# Mutations in a minibinder modelled against a Euzebya DUF222 protein

The starting design was a 63-residue minibinder with two helices joined by a loop, modelled against a helical face of a DUF222 domain-containing protein from Euzebya. All structures and outcomes were computed, with each verdict drawn from a predicted complex rather than an experiment.

Target sequence: MHDAKGNAVTIDLTEDTTHRRFGAATLPVGRRAQLIALQQQLEWCEQAVIRTQRDADRAMRNSDLPDAERWQAVQRLRALSWKVCREVLPLISRVPPGLRDHDAFRGVEEAGHSLRRRTEDAMRDNANYAVDLVNAANDRTPVRW

Starting binder: DEIKEFLKELLHFIKEQLPEVKRILKKAKKAPGSPEEKEMIKSFEENIKEAKEIIKDLEEMLN

This is the structural model for those sequences.
Amino acid sequence: MHDAKGNAVTIDLTEDTTHRRFGAATLPVGRRAQLIALQQQLEWCEQAVIRTQRDADRAMRNSDLPDAERWQAVQRLRALSWKVCREVLPLISRVPPGLRDHDAFRGVEEAGHSLRRRTEDAMRDNANYAVDLVNAANDRTPVRW
Amino acid sequence: DEIKEFLKELLHFIKEQLPEVKRILKKAKKAPGSPEEKEMIKSFEENIKEAKEIIKDLEEMLN
């Protein structure tokens, strides 16, 4: 189903892609399918981080954009990046040891490393954007005599 | 092993980012201005709280 707001829903990690849904599967069905689903979740999160990072960079480069919209873009990237670190990347540690020898687990590992590196890069960019916005706000608001 | 190293790298990165967020927050609080800046301060305070929770969770996973 397509969300009318589009952007915000792409980062909702609590629906079909969370560890709760993955870990709650009690039927003896497809260990490979469970690993592929986790890999897809990691890949979808990475695409969301890439899009949100690009949106923040675009907002920062747009000289005509109001600061409030720049802050919104920066804060969306921060919220997504922290949610990935808190809720998504740790799911890899919850894969049972018996599944870690499965050949499909390599895809999970590769997607996990890719997502981690992307998220780290996004968080570094986000910190730099926040500094730039704070500095710009201080220059426009003469709070010193 | 590989998963522990993965989690260690993530933990290390989050611990490095936390002082940077606190430094930015301090700078923003010295010159509070527009409603947008006040909203940003609240968001950063919330992120610091969440970062501490993530660090705690990751440390438990590693031990």

Binder helix 1 laid I3, F6, L10, F13, I14 and I24 along the target, covering a stretch from target S93 and F105 to V131. Helix 2 met target W71, R78 and W82, mainly through M40, F44, A51 and I54. Binder E9 and E53 formed salt bridges with target R116 and R86, respectively. Each trial mutated the running best, initially this design, and was compared with it.

## 1. F13W

Binder F13, in helix 1, rested against target E120, M123 and R124. For the F13W variant, the interface was predicted to bind worse, and the starting design was kept. The variant could not be placed with confidence. The larger indole may have been a poor fit for a site that accommodated a phenyl ring.

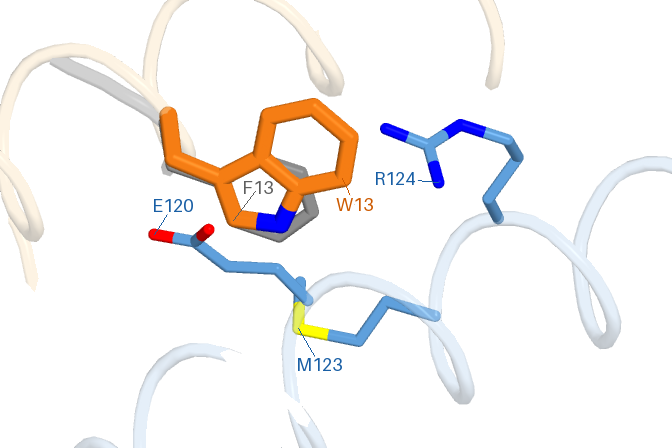
F13W beside target E120, M123 and R124, with the old side chain gray, the new one orange and target residues blue. Each close-up shows one of several predicted models, with close polar atoms joined by dashes; the text follows the consensus of the predictions, so the two can differ.

## 2. E50I

Binder E50, in helix 2, only grazed target W82 and R86. E50I likely favored complex formation by a large margin, and the variant became the running best. I50 touched the same residues just as lightly, while binder S43 and N47 gained hydrogen bonds to target R78. Replacing a carboxylate with a hydrophobic group beside the tryptophan may have helped helix 2 settle, although the direct contacts did not explain so large a gain.

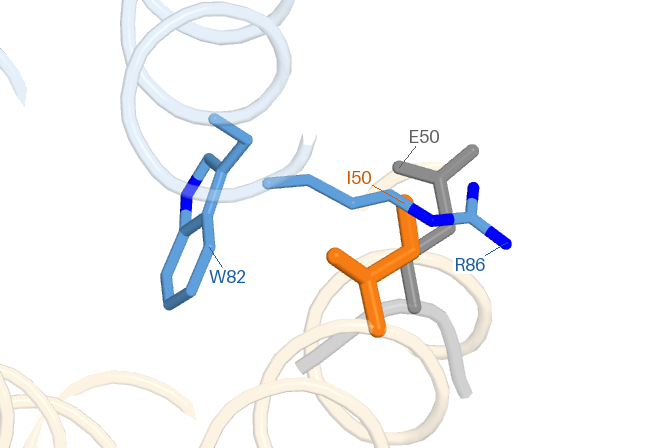
E50I with target W82 and R86.

## 3. M40Y

Binder M40, in helix 2, lay against target W71 and V134. On the target, M40Y was a probable severe impairment and was discarded. No reliable pose emerged. A rigid ring may have been harder to accommodate than flexible methionine, at least in this version of the binder.

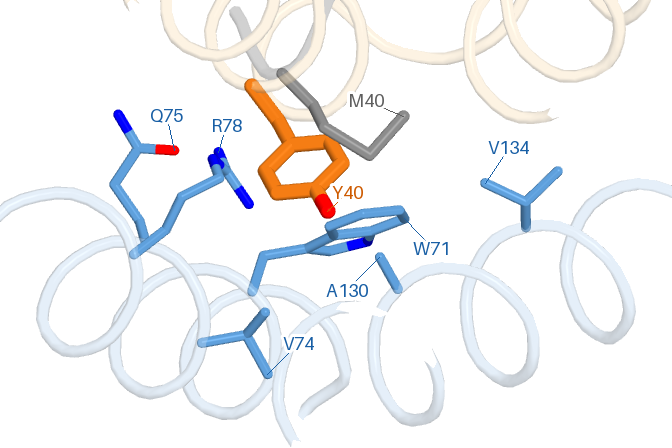
M40Y overlaid on the earlier pose, with target W71, V74, Q75, R78, A130 and V134.

## 4. F6E

Binder F6, in helix 1, nestled among target L89, I92, G112, H113 and R116. The F6E variant was predicted to bind far worse and was dropped. E6 hydrogen-bonded to H113 and formed a salt bridge with R116, but left L89, I92 and G112. Binder E9 lost its own bridge to R116, and L7 and I14 lost contact with target S93 and C85, respectively. The new polar bonds apparently could not replace a ring filling a partly hydrophobic pocket.

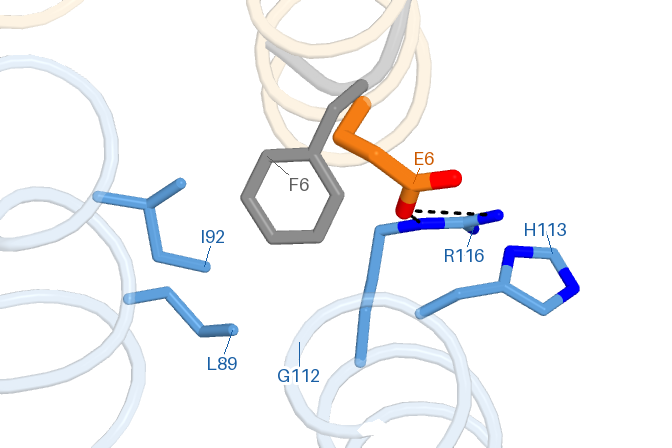
F6E among target L89, I92, G112, H113 and R116.

## 5. E53Y

Binder E53, in helix 2, formed a salt bridge with target R86. E53Y likely disfavored complex formation strongly and was not retained. The binder adopted a different pose, in which Y53 had no persistent partner. This trial alone could not separate the loss of the charge from the addition of a bulky ring.

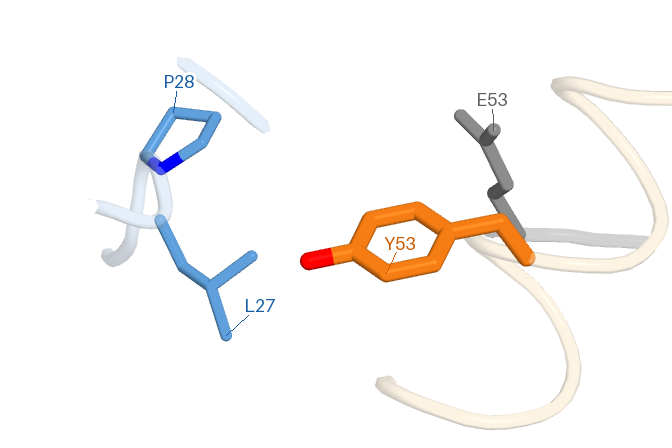
E53Y near target L27 and P28, with the old binder overlaid on the new pose.

## 6. I3D/F13Y

In helix 1, binder I3 contacted target S93, R100 and F105, and F13 contacted target E120, M123 and R124. Together, the mutations were a probable major impairment and were discarded. The variant had no dependable placement. Both added polarity to packed positions, a plausible cost that could not be assigned to either alone.

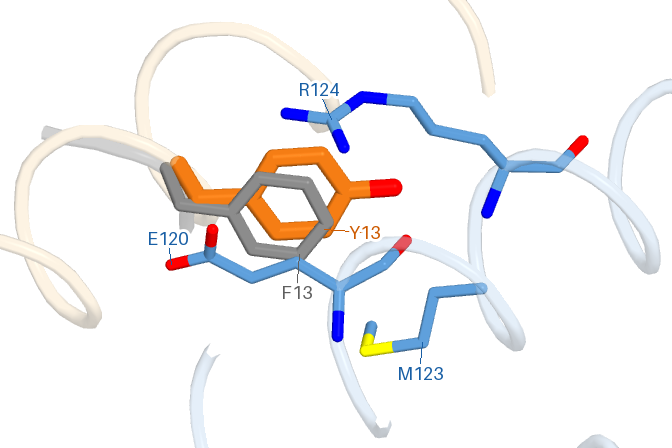
F13Y overlaid on the earlier pose, with target E120, M123 and R124.

## 7. E2R

Binder E2, at the start of helix 1, sat close to the like-charged target E109. For the E2R variant, the interface was predicted to bind better, and it became the running best. R2 formed a salt bridge with E109, although binder N47 lost its hydrogen bond to target R78. Turning repulsion into attraction probably accounted for the gain.

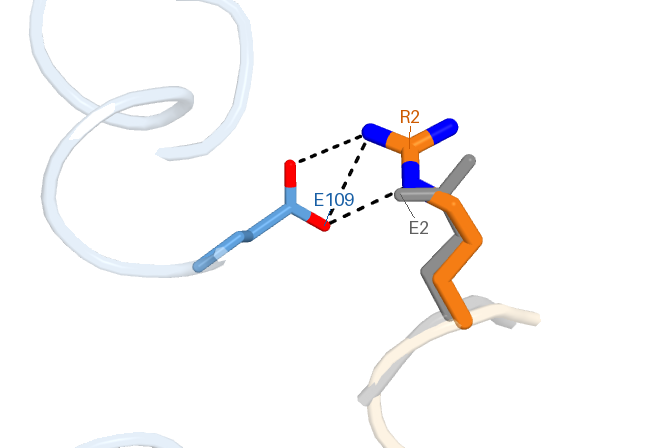
E2R with target E109.

## 8. A31N

Binder A31, in the loop, brushed target N138 and T141. A31N likely left complex formation about unchanged and was not adopted. N31 made only glancing contact with target A137 and N138, suggesting a position too peripheral to contribute much.

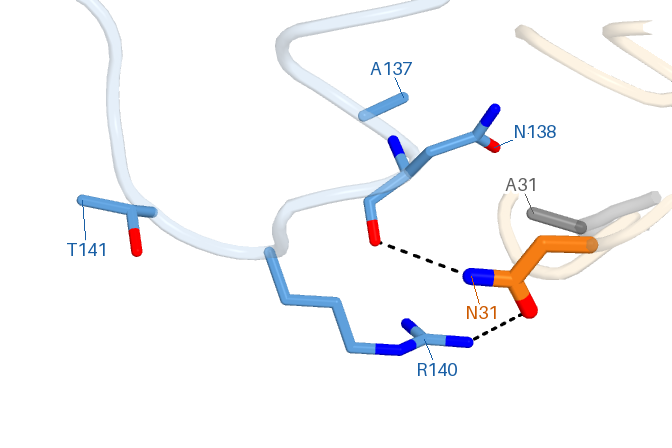
A31N near target A137, N138, R140 and T141.

## 9. E53G

Binder E53 still paired with target R86. On the target, E53G was a probable wash, so E53 stayed. G53 made no lasting contact. The salt bridge thus appeared dispensable, and the result of trial 5 more likely reflected the added tyrosine than the missing charge.

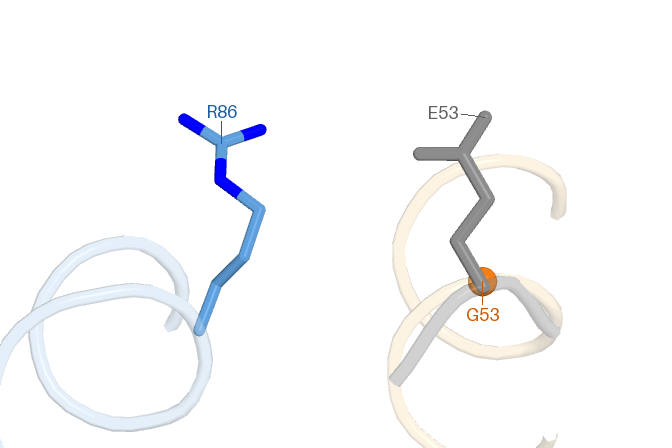
E53G with target R86.

## 10. I3E/I50D

Binder I3 lay against target S93, R100 and F105, while I50 skimmed target W82 and R86. The double variant was predicted to bind far worse and was dropped. E3 and D50 gained salt bridges to R100 and R86, respectively, but E3 left S93 and sat near the negative target E109. Binder E36 gained contact with target W71, whereas Q17, M40 and F44 lost theirs with target W82, V134 and W71, respectively. The bridges apparently did not repay the cost of carboxylates beside aromatic surfaces, though neither mutation was isolated.

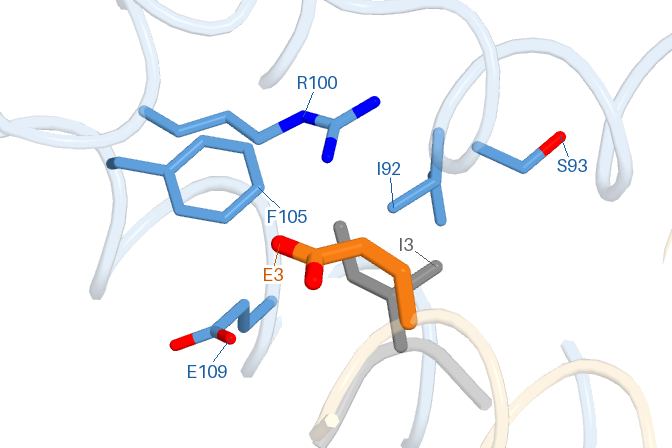
I3E with target I92, S93, R100, F105 and E109.

## 11. L7F/K27M

In helix 1, binder L7 touched target S93, while K27 lay on target V134 and hydrogen-bonded to N135. L7F/K27M likely favored complex formation, and both mutations entered the running best. F7 spread across target L89, P90, I92 and S93. M27 kept V134 and exchanged the N135 bond for a backbone hydrogen bond with target N138. Nearby packing shifted, with binder L10 moving from target C85 to R116 and binder M61 reaching S93. Broader hydrophobic coverage was a plausible reason, but the credit belonged to the pair.

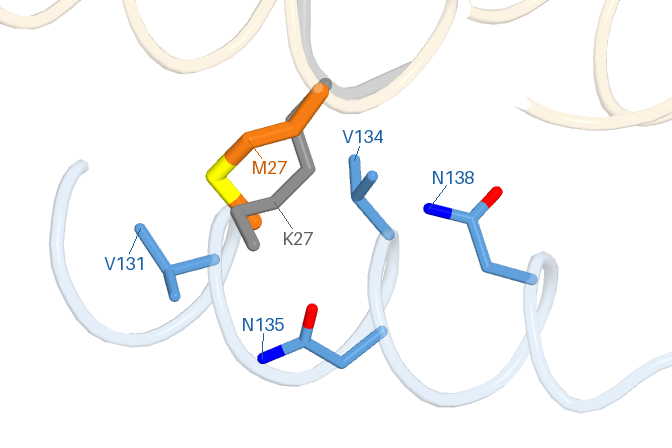
K27M with target V131, V134, N135 and N138.

## 12. A31N

Binder A31 now grazed only target N138. In this background, A31N was a probable wash and was set aside. N31 rested on target T141 and hydrogen-bonded to its backbone, and binder M40 gained target L133. An exposed hydrogen bond may have offered little over bonding to water.

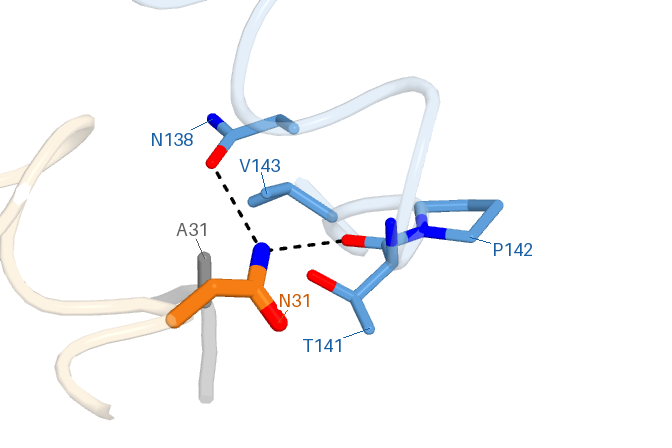
A31N near target N138, T141, P142 and V143.

## 13. I24K/E53D

Binder I24, in helix 1, covered target A127, A130 and V131, and E53 paired with target R86. The interface of this variant was predicted to bind far worse, and the running best stood. The pose shifted, neither new residue held a contact, and binder L10, I14 and Q17 came away from target L89, C85 and W82, respectively. Since glycine had been tolerated at position 53, lysine on a nonpolar patch was the likelier cause, although aspartate was not tested alone.

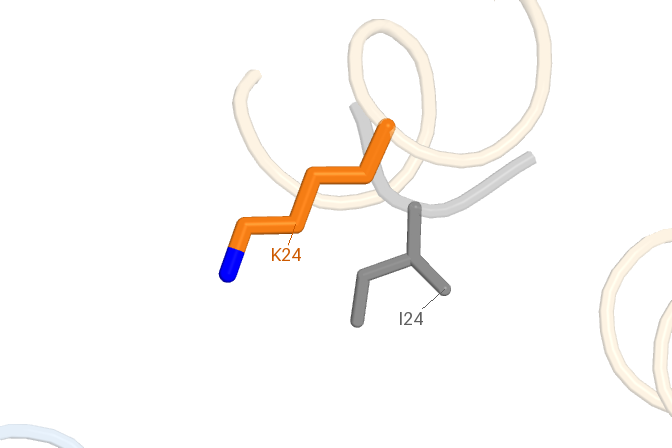
I24K, with the old binder overlaid on the new pose and no target residue close enough to draw.

## 14. V21L/M40Y

Binder V21, in helix 1, just reached target W82, and M40 lay on target W71. V21L/M40Y likely left complex formation largely unaffected and was not carried forward. L21 packed against W82, and Y40 against W71 and target Q75. The contrast with trial 3 suggested that tolerance of tyrosine depended on context, supplied either by L21 or by the mutations adopted since.

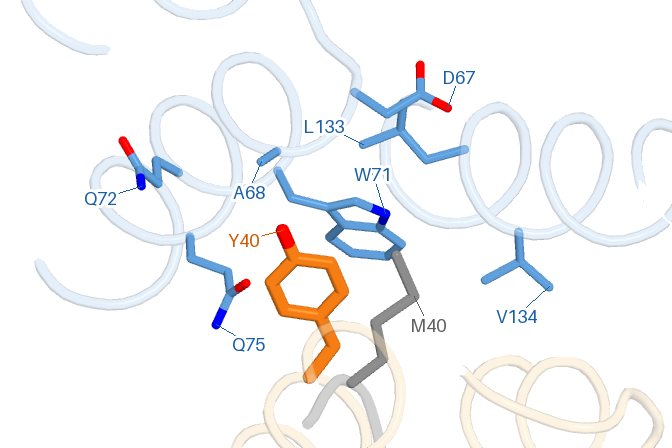
M40Y with target D67, A68, W71, Q72, Q75, L133 and V134.

## 15. I3V

Binder I3 contacted target R100 and F105. On the target, I3V was a probable wash, and isoleucine remained. V3 kept both partners, while binder E9 and M40 regained packing with target R116 and V134, respectively. A smaller branched hydrophobic residue apparently sufficed.

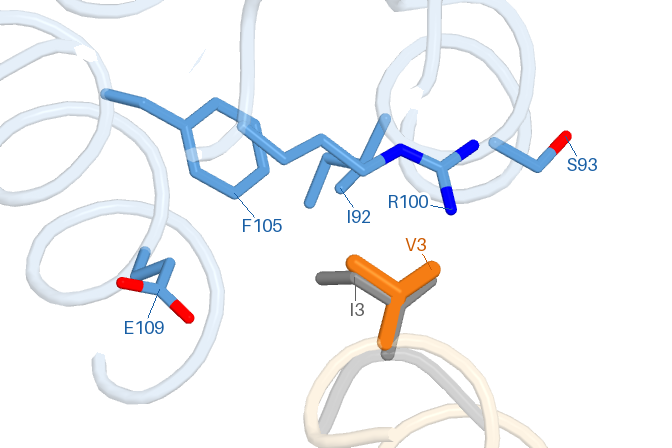
I3V with target I92, S93, R100, F105 and E109.

## 16. M61I

Binder M61, near the end of helix 2, touched target S93. The M61I variant was predicted to bind about as well and was not adopted. I61 made the same contact, suggesting little preference between these shapes at the edge of the interface.

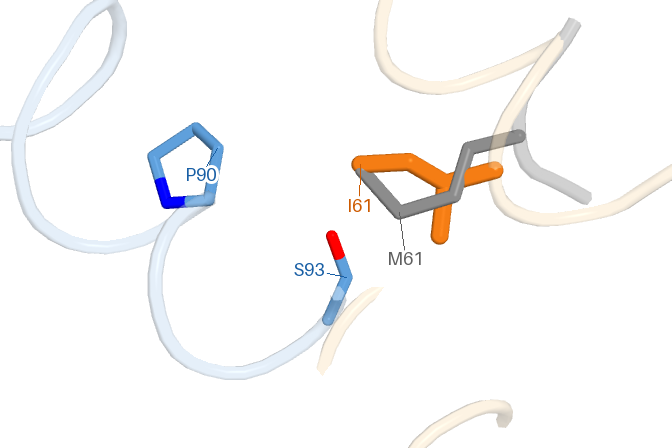
M61I with target P90 and S93.

## 17. E37S

Binder E37, early in helix 2, leaned on target A137. E37S likely made little difference to complex formation, and E37 was kept. S37 had no regular partner, while binder E9, M40 and S43 gained contacts with target R116, L133 and R78, respectively. The A137 contact was probably minor, or was offset by these adjustments.

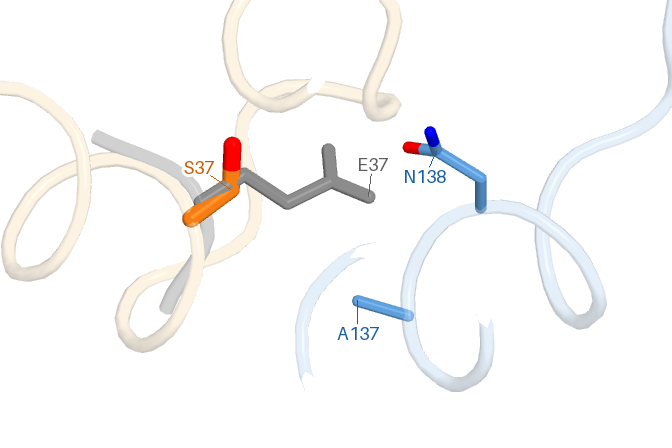
E37S with target A137 and N138.

## 18. F13Y/N47V

Binder F13 sat against target E120, M123 and R124, and N47, in helix 2, against target R78 and W82. The pair was a probable severe impairment and was discarded. Neither new residue kept a stable contact, and binder I24 and M61 lost target A130 and S93, respectively. Every variant that altered F13 had fared worse, hinting at a close fit for phenylalanine, but N47V could also have been responsible.

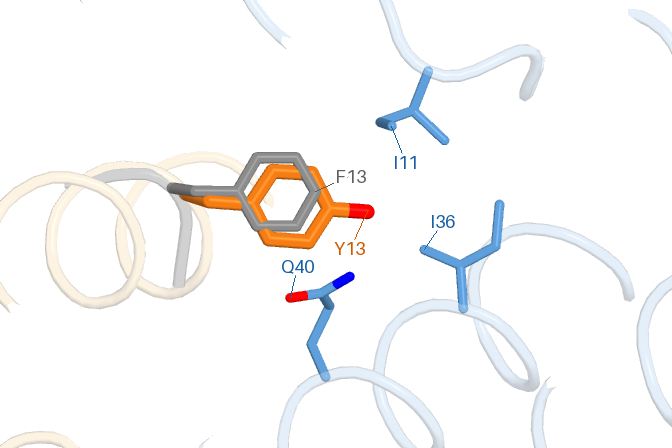
F13Y near target I11, I36 and Q40, with the old binder overlaid on the new pose.

## 19. I14L

Binder I14, in helix 1, packed against target W82 and C85. For the I14L variant, the interface was predicted to bind much the same, and I14 stayed. L14 kept both partners and added target M123, while binder I54 lost C85. The isomers appeared to fill this space comparably.

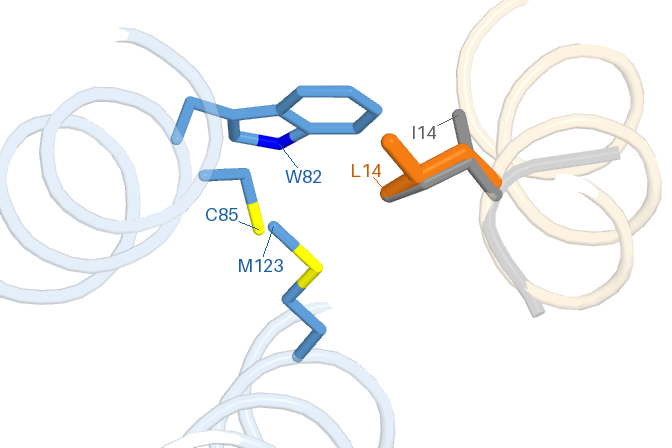
I14L with target W82, C85 and M123.

## The final design and the target's preferences

The best design, from trial 11, carried E2R/L7F/K27M/E50I. Its interface was modelled with confidence and was predicted to be far better than that of the starting design.

Final binder: DRIKEFFKELLHFIKEQLPEVKRILKMAKKAPGSPEEKEMIKSFEENIKIAKEIIKDLEEMLN

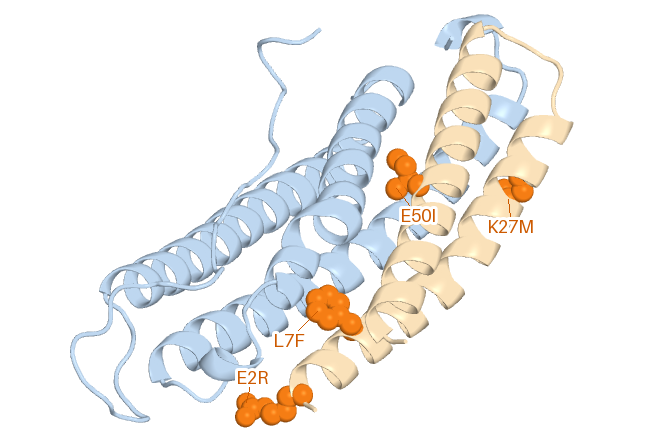
The final complex, with the target pale blue, the binder pale orange and side chains that differ from the start as orange spheres.

The predictions favored a hydrophobic stripe along binder helix 1: phenylalanine at position 6 in the pocket by target L89 and I92, phenylalanine at 13 against target M123, and branched aliphatic residues at 3, 14 and, less certainly, 24. F7 and M27 were favored as a pair. On helix 2, isoleucine at 50 beside target W82 gave the largest predicted gain, while F44 and I54 packed broadly but were never varied. Charge helped at the rim, where arginine at 2 faced target E109. Positions 31, 37 and 61 tolerated the replacements tried.

The predictions argued against trading packed hydrophobic residues for charged ones, even when salt bridges formed, and against tryptophan at 13 or tyrosine at 53. Tyrosine at 13 was suspect but never isolated, and tyrosine at 40 was at best neutral.